# A nanobody against a peptidase M15A domain protein

The starting design was a 116-residue nanobody that sat mostly on loops of its target, a peptidase M15A C-terminal domain-containing protein from a Deltaproteobacteria bacterium.

Target sequence: MVNWKYVKYFKPEEFDDPLYPGSGRLIDGVLLYMLVRLREETGWPIRPHHEVGGCVDVDGSHGHAENSYHLLENGAMAVDFHFITTASFREQFYAVCNAGFPGIGVYQDWAHPGFHVDRRPKNRTQIWKRENGKYIYILR

Starting nanobody: EVQLQASGGGLVQAGGSLRLSCAASRSLFEFNALGWYRQAPGKQRELVASILLHDFLHYPDSVKGRFAISRDNAENTVYLQMNSLKPEDTAVYYCNTKDPDAQRFWGQGTQVTVSS

Computed backbone of the complex, before any changes:
């Protein structure tokens, strides 16, 4: 379990399942440190999408499939977020790729354009984007 | 491969108690989730209790306060203590586990029948 006393830039409530206050502290620790490093290396604040169920999902009530890495039973190894930055979306994408997440989803069509990142097993590495309602796989 | 052996079902009067057991062929520490589900005739299988990562316990409202899930890591066994049983708890009860790769493994079911 993460020792939140030593975590920079983030508090556990930023990852809460909105139906289960306190659940955000159960986020995967390696994923969290990858986000901390991403924040530190870019200097761009990161805003997790916890209020819409885009971080920890305790019971699957936020529209995630049974094999989603957002689910607590699958390790809570995924976060949806956006940056607060004036950097181009292309620059943001390259920064996310450079951080080394094995799962990356690119969502320019969100209200706050941003990214899904996860720690799926490396033999299942995927990078995708969504355009006009269609998923396009950049790496599979 | 995981083998799960569920037991402890039977016939009980309303208001009574039963304790179900599920022995696993591997260490319970290998799994992200340990759970009990039930299925009544003509209905879909539904969750009744789970132990999630970091011993987070989850119960649907229909059994909350009456059922308790637990585990014995030394014996690789998951338990379901069922109290204040009602006729609507009549079902086949299944245990399962979920590994880090999100694969779910199911045990054989055990019949629980609650008479009025």
């Amino acid at each position: 379990m993460v020792n939140w006393k030593y975590v920079k830039y983030f508090k556990p409530e930023e990852f809460d399942d909105p139906l289960y206050p306190g659940s955000g502290r159960l986020i995967d620790g390696v994923l969290l440190y990858m986000l901390v490093r991403l924040r530190e290396e870019t200097g761009w604040p990161i805003r997790p999408h916890h209020e819409v169920g885009g971080c920890v999902d305790v019971d699957g009530s936020h529209g995630h499939a049974e094999n989603s890495y957002h689910l607590l039973e699958n390790g809570a190894m995924a976060v949806d977020f956006h940056f607060i930055t004036t950097a181009s979306f292309r620059e943001q994408f390259y920064a996310v790729c450079n951080a080394g997440f094995p799962g990356i989803g690119v969502y320019q069509d969100w209200a706050h354009p941003g990214f899904h990142v996860d720690r799926r097993p490396k033999n299942r590495t995927q990078i995708w984007k969504r355009e006009n309602g269609k998923y396009i796989y950049i790496l599979r | 491969e995981v083998q799960l052996q569920a037991s402890g079902g039977g016939l009980v009067q309303a208001g009574g108690s039963l304790r179900l057991s599920c022995a696993a062929s591997r260490s319970l520490f290998e799994f992200n989730a340990l759970g009990w589900y039930r299925q009544a005739p003509g209905k879909q299988r539904e969750l009744v209790a789970s132990i999630l990562l970091h011993d987070f316990l989850h119960y649907p409202d229909s059994v909350k306060g009456r059922f308790a899930i637990s585990r014995d890591n030394a014996e690789n066994t998951v338990y379901l203590q069922m109290n204040s049983l009602k006729p609507e708890d009549t079902a086949v009860y299944y245990c399962n586990t979920k590994d880090p790769d999100a694969q779910r493994f199911w045990g054989q079911g055990t019949q629980v029948t609650v008479s009025s």

Its CDR2 rested on a largely nonpolar patch around the target's Leu26, Val58 and Leu72, while CDR3 brought Lys98 and Arg104 to the target's acidic Glu66 and Glu73. Residues are numbered sequentially along each chain, without an antibody scheme. Every structure and binding verdict here came from computation, none from experiment. Each trial applied swaps to the current lead, the best design up to that point.

## Pro100 to Gly

Swapping Pro100 to Gly in CDR3 greatly reduced predicted binding. The proline had made no lasting contact with the target, yet the variant could not be placed reliably. Its ring may have held the loop in a shape that flexible glycine could not maintain.

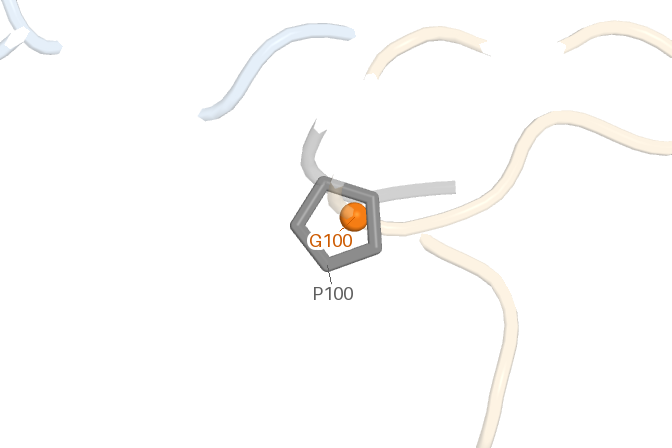
Pro100 to Gly, with the old side chain gray and the new one orange; target residues, blue in close-ups, are too distant to appear. The close-ups each come from a single predicted structure, whose polar contacts are dashed; a bond that most other predictions lack is treated as absent in the text.

## Lys98 to Gln and Arg104 to Trp

Changing Lys98 to Gln and Arg104 to Trp gave a design far inferior by the score. Lys98 had formed a salt bridge with the target's Glu73 and hydrogen bonds to its Asn74 and Glu66 backbone, while Arg104 had paired with Glu66 and Glu73. No convincing complex remained, plausibly because these acids lost their positive partners.

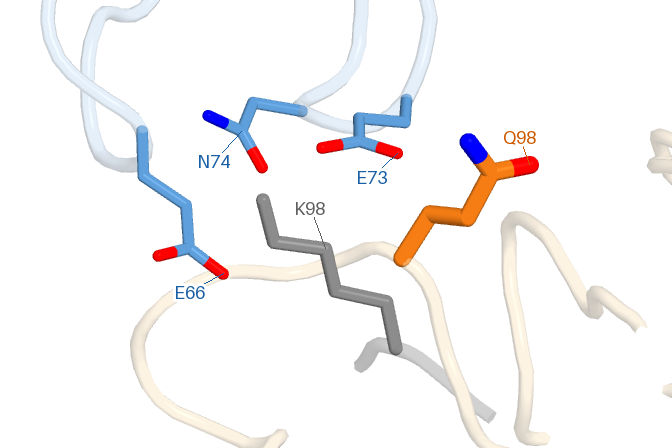
Lys98 to Gln, overlaid on the earlier pose beside the target's Glu66, Glu73 and Asn74.

## Leu53 to Glu

The predicted effect of Leu53 to Glu was strongly negative. This CDR2 leucine had lain against the target's Leu72 and Gly75, and with glutamate the binding position became uncertain. A charge probably suited that nonpolar contact poorly.

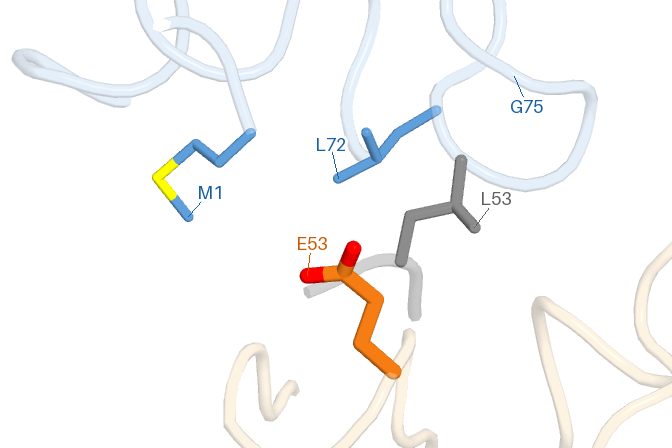
Leu53 to Glu, superimposed on the earlier pose with the target's Met1, Leu72 and Gly75.

## Leu52 to Ile

The Leu52 to Ile variant underperformed badly in silico. Leucine had pressed against the target's Leu72 and Glu73; isoleucine yielded no dependable arrangement. Isoleucine is just as greasy but branches nearer the backbone, suggesting that shape mattered here.

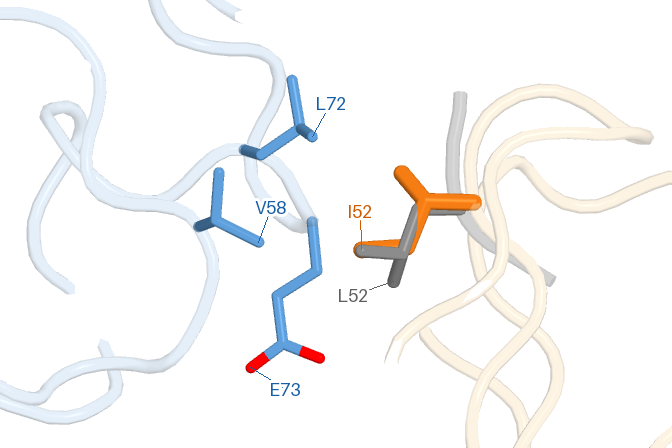
Leu52 to Ile, near the target's Val58, Leu72 and Glu73.

## Leu53 to Ile

Leu53 to Ile was predicted to destabilize the complex severely. Leucine's contact with the target's Leu72 and Gly75 gave way to an uncertain placement. Being nonpolar was apparently not enough at this position either.

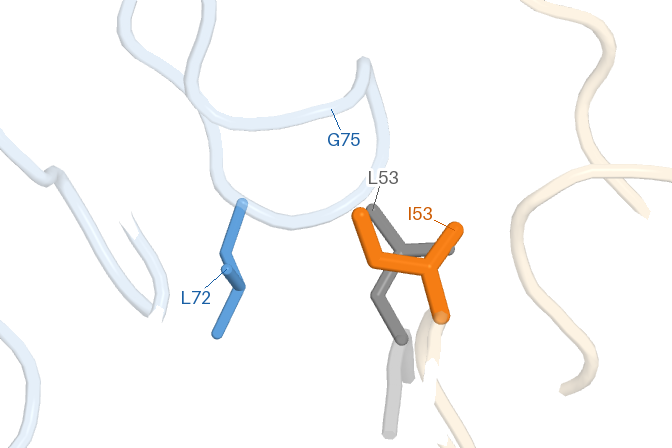
Leu53 to Ile, beside the target's Leu72 and Gly75.

## His54 to Tyr and Asp101 to Gln

With His54 to Tyr and Asp101 to Gln together, predicted binding was sharply reduced. In CDR2, His54 had leaned on the target's Met1 and Leu26; in CDR3, Asp101 had only grazed the target's Pro121 and Arg124. The variant found no clear seat. The larger tyrosine may have fitted poorly, but neither swap was tested alone.

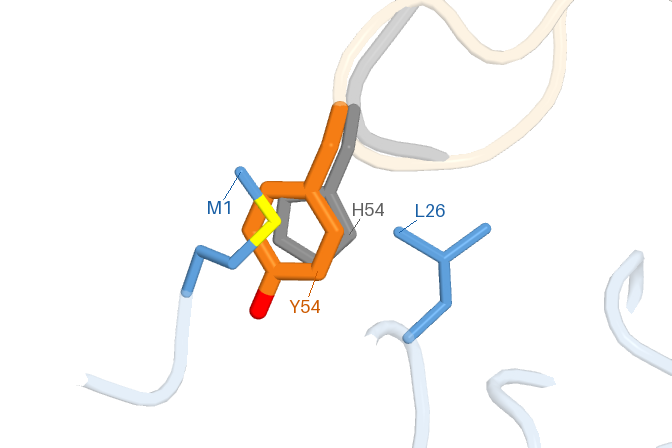
His54 to Tyr, with the target's Met1 and Leu26.

## Leu53 to Ile and Arg104 to Leu

Pairing Leu53 to Ile with Arg104 to Leu had a large negative predicted effect. Leucine at 104 could not replace arginine's salt bridges to the target's Glu66 and Glu73, and no trustworthy complex emerged. Since Ile53 had been very costly alone, the arginine's own contribution remained unclear.

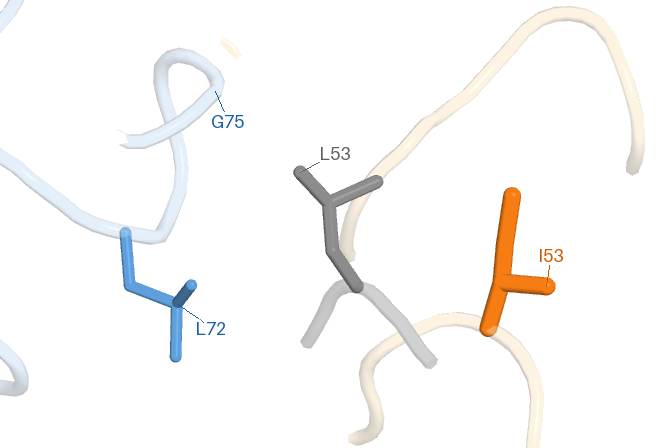
Leu53 to Ile, overlaid on the earlier pose by the target's Leu72 and Gly75.

## Phe29 to Asp and Leu53 to Pro

The design combining Phe29 to Asp with Leu53 to Pro outperformed the start in silico and became the current lead. Position 29, in CDR1, had no persistent target contact before or after. Pro53 kept the target's Leu72 but let go of its Gly75, and the binder's Lys98 gained packing against the target's Asn74. Proline may have fixed a useful CDR2 turn that glutamate and isoleucine could not, although the credit could not be divided between the swaps.

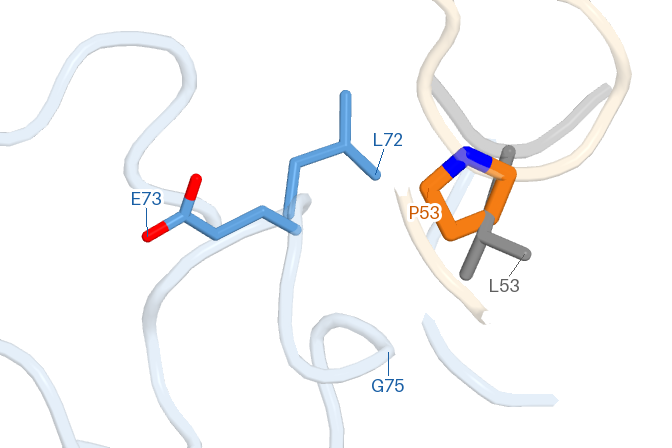
Leu53 to Pro, with the target's Leu72, Glu73 and Gly75.

## Ala102 to Pro

Ala102 to Pro improved predicted binding and was carried forward. Alanine had touched the target's Asn67 and Asn74; proline kept these and reached its Tyr69, to which the binder's Asp101 gained a backbone hydrogen bond. The ring probably added contact surface while steadying CDR3.

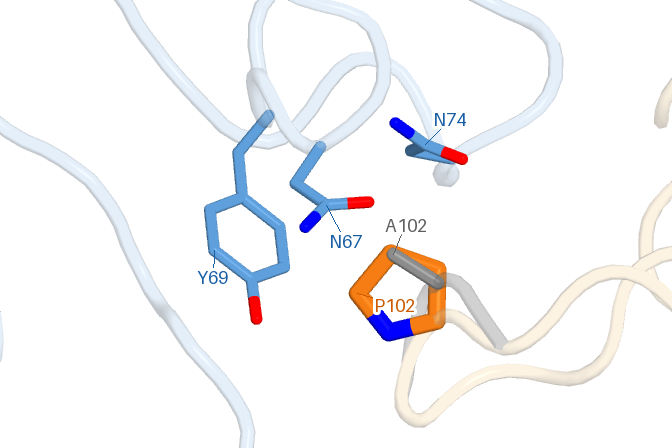
Ala102 to Pro, among the target's Asn67, Tyr69 and Asn74.

## Leu52 to Pro and Phe56 to Leu

Swapping Leu52 to Pro and Phe56 to Leu left the design far inferior to the current lead by the score. Leu52 had covered the target's Leu72 and Glu73, and Phe56 its Leu26, Val58 and Leu72. The variant could not be positioned with confidence, perhaps because the smaller side chains left this patch underfilled.

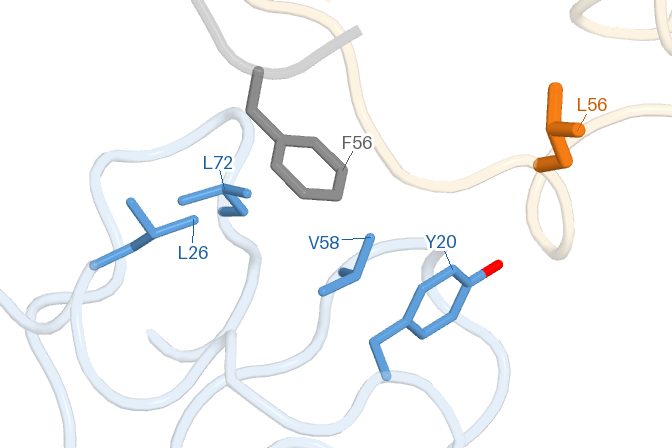
Phe56 to Leu, set on the earlier pose with the target's Tyr20, Leu26, Val58 and Leu72.

## Lys98 to His

Lys98 to His was predicted to destabilize the complex greatly. Lysine had tied together the target's Glu66 backbone, Glu73 and Asn74, and without it no reliable binding mode appeared. Histidine, shorter and mostly neutral, likely lacked the reach and charge for that job.

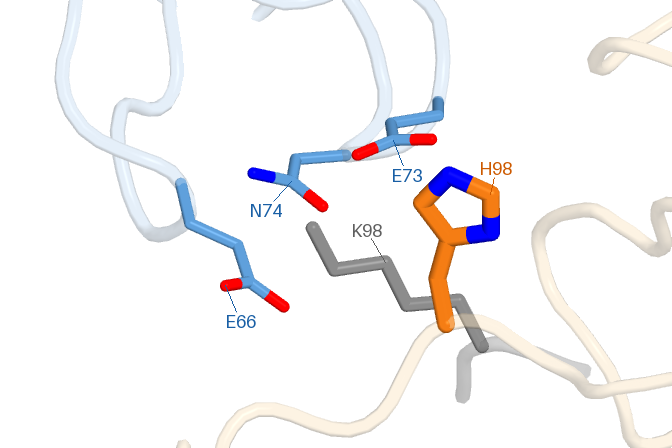
Lys98 to His, overlaid on the earlier pose near the target's Glu66, Glu73 and Asn74.

## Asn32 to Tyr and Asp101 to Tyr

The variant with Asn32 to Tyr and Asp101 to Tyr underperformed in silico. In CDR1, Asn32 had merely brushed the target, whereas Tyr32 lay against the target's Asn74, Gly75 and Met77. Tyr101 retained the backbone hydrogen bond to the target's Tyr69 but lost the salt bridge that aspartate had by then formed with its Lys122. That loss may have outweighed the added packing.

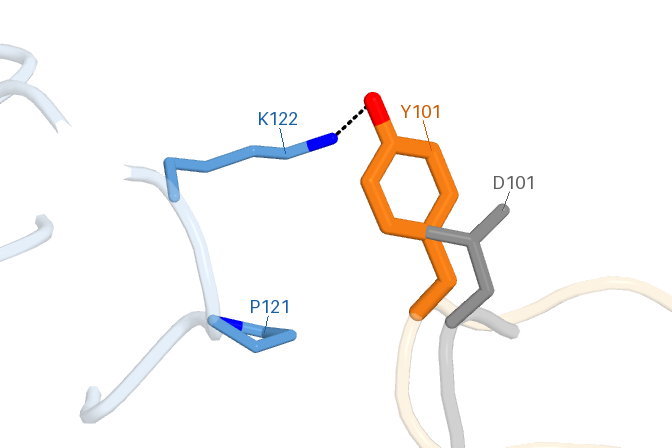
Asp101 to Tyr, beside the target's Pro121 and Lys122.

## His58 to Leu

His58 to Leu was superior by the score and joined the current lead. Both versions of this CDR2 residue rested on the target's Tyr20 and Asp59, so the contacts did not explain the gain. Leucine may simply have made a better nonpolar partner for the tyrosine ring.

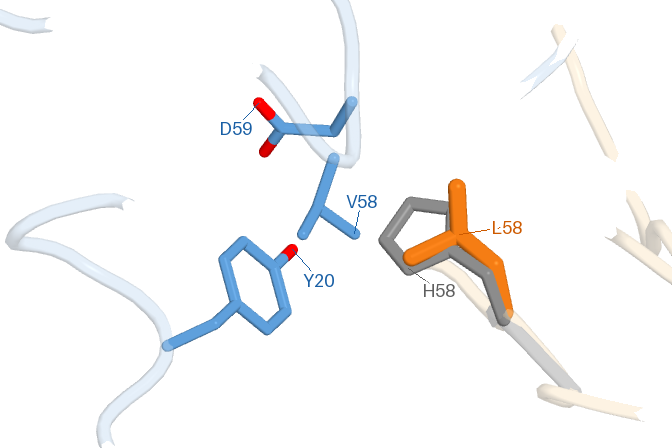
His58 to Leu, with the target's Tyr20, Val58 and Asp59.

## Asp101 to Gly and Pro102 to Met

Asp101 to Gly with Pro102 to Met left predicted binding essentially unchanged, and neither swap was kept. Glycine gave up aspartate's backbone hydrogen bonds to the target's Tyr69 and Arg124, and its salt bridge, now with Arg124. Methionine kept proline's partners. Elsewhere, the binder's Asn32 gained a hydrogen bond to the target's Glu73 backbone, while the binder's Ala33 and Lys98 lost packing on the target's Glu73 and Asn74, respectively. Gains and losses may have cancelled, and Asp101 seemed dispensable in this combination.

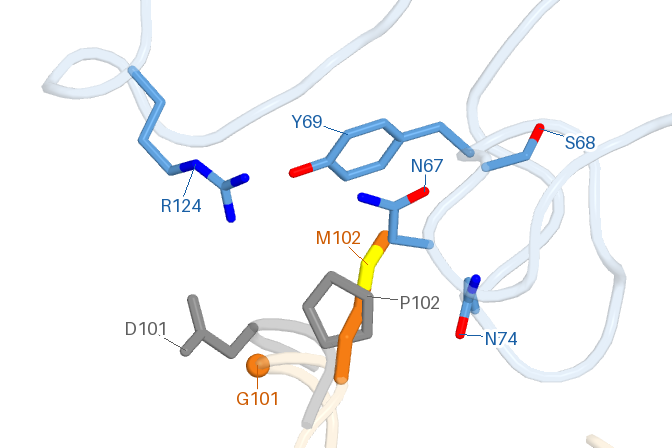
Pro102 to Met and Asp101 to Gly, with the target's Asn67, Ser68, Tyr69, Asn74 and Arg124.

## Ala33 to Val

For Ala33 to Val in CDR1, the predicted effect was negative. Valine, like alanine, touched the target's Glu73. CDR2 gained contact with the target's Glu73 and Tyr20, but CDR3 lost its hold on the target's Tyr69 and some packing on its Asn74. The extra bulk may have tilted the nanobody at CDR3's expense.

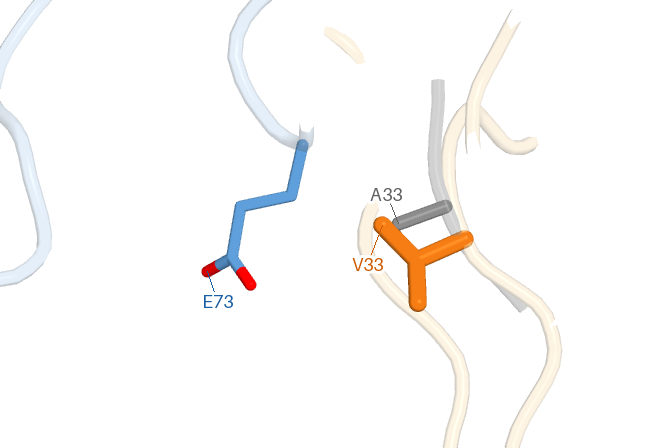
Ala33 to Val, next to the target's Glu73.

## Leu52 to Asp and Phe56 to Tyr

Combining Leu52 to Asp with Phe56 to Tyr reduced predicted binding drastically. Both original residues had packed around the target's Leu72, and the variant had no well-defined placement. Aspartate would have put a negative charge near the target's Glu73, and tyrosine a hydroxyl into the nonpolar patch; either could have contributed.

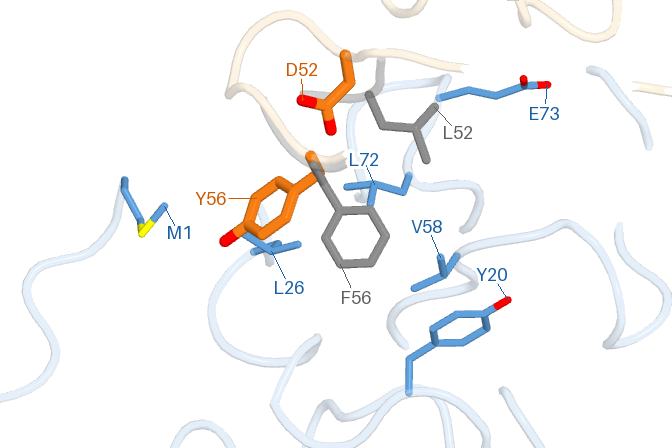
Phe56 to Tyr and Leu52 to Asp, superimposed on the earlier pose with the target's Met1, Tyr20, Leu26, Val58, Leu72 and Glu73.

## Phe29 to Asp, Leu53 to Pro, His58 to Leu and Ala102 to Pro together

The best design overall carried these four swaps. It was far superior to the start by the score, and its interface was predicted with confidence.

Final nanobody: EVQLQASGGGLVQAGGSLRLSCAASRSLDEFNALGWYRQAPGKQRELVASILPHDFLLYPDSVKGRFAISRDNAENTVYLQMNSLKPEDTAVYYCNTKDPDPQRFWGQGTQVTVSS

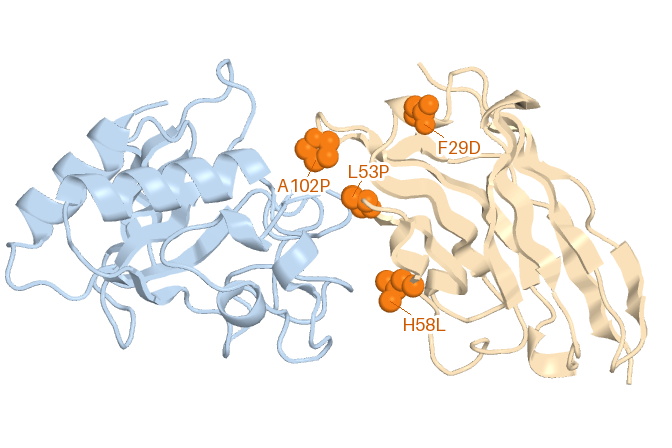
The final complex, with the target pale blue, the binder pale orange and side chains that differ from the start as orange spheres.

In CDR2, the predictions favored closely fitted, mostly nonpolar side chains: Leu52, Pro53 and Phe56 around the target's Leu72, His54 on its Met1 and Leu26, and Leu58 on its Tyr20. In CDR3, they favored long, positive side chains facing the target's Glu66 and Glu73, most clearly Lys98 and probably Arg104, which was never changed alone. They also favored proline at binder positions 100 and 102, plausibly for loop shape, and a small residue at 33.

The predictions argued against isoleucine at binder positions 52 or 53, acidic side chains facing the target's Leu72, glycine at binder position 100, and giving up the nanobody's lysine at 98.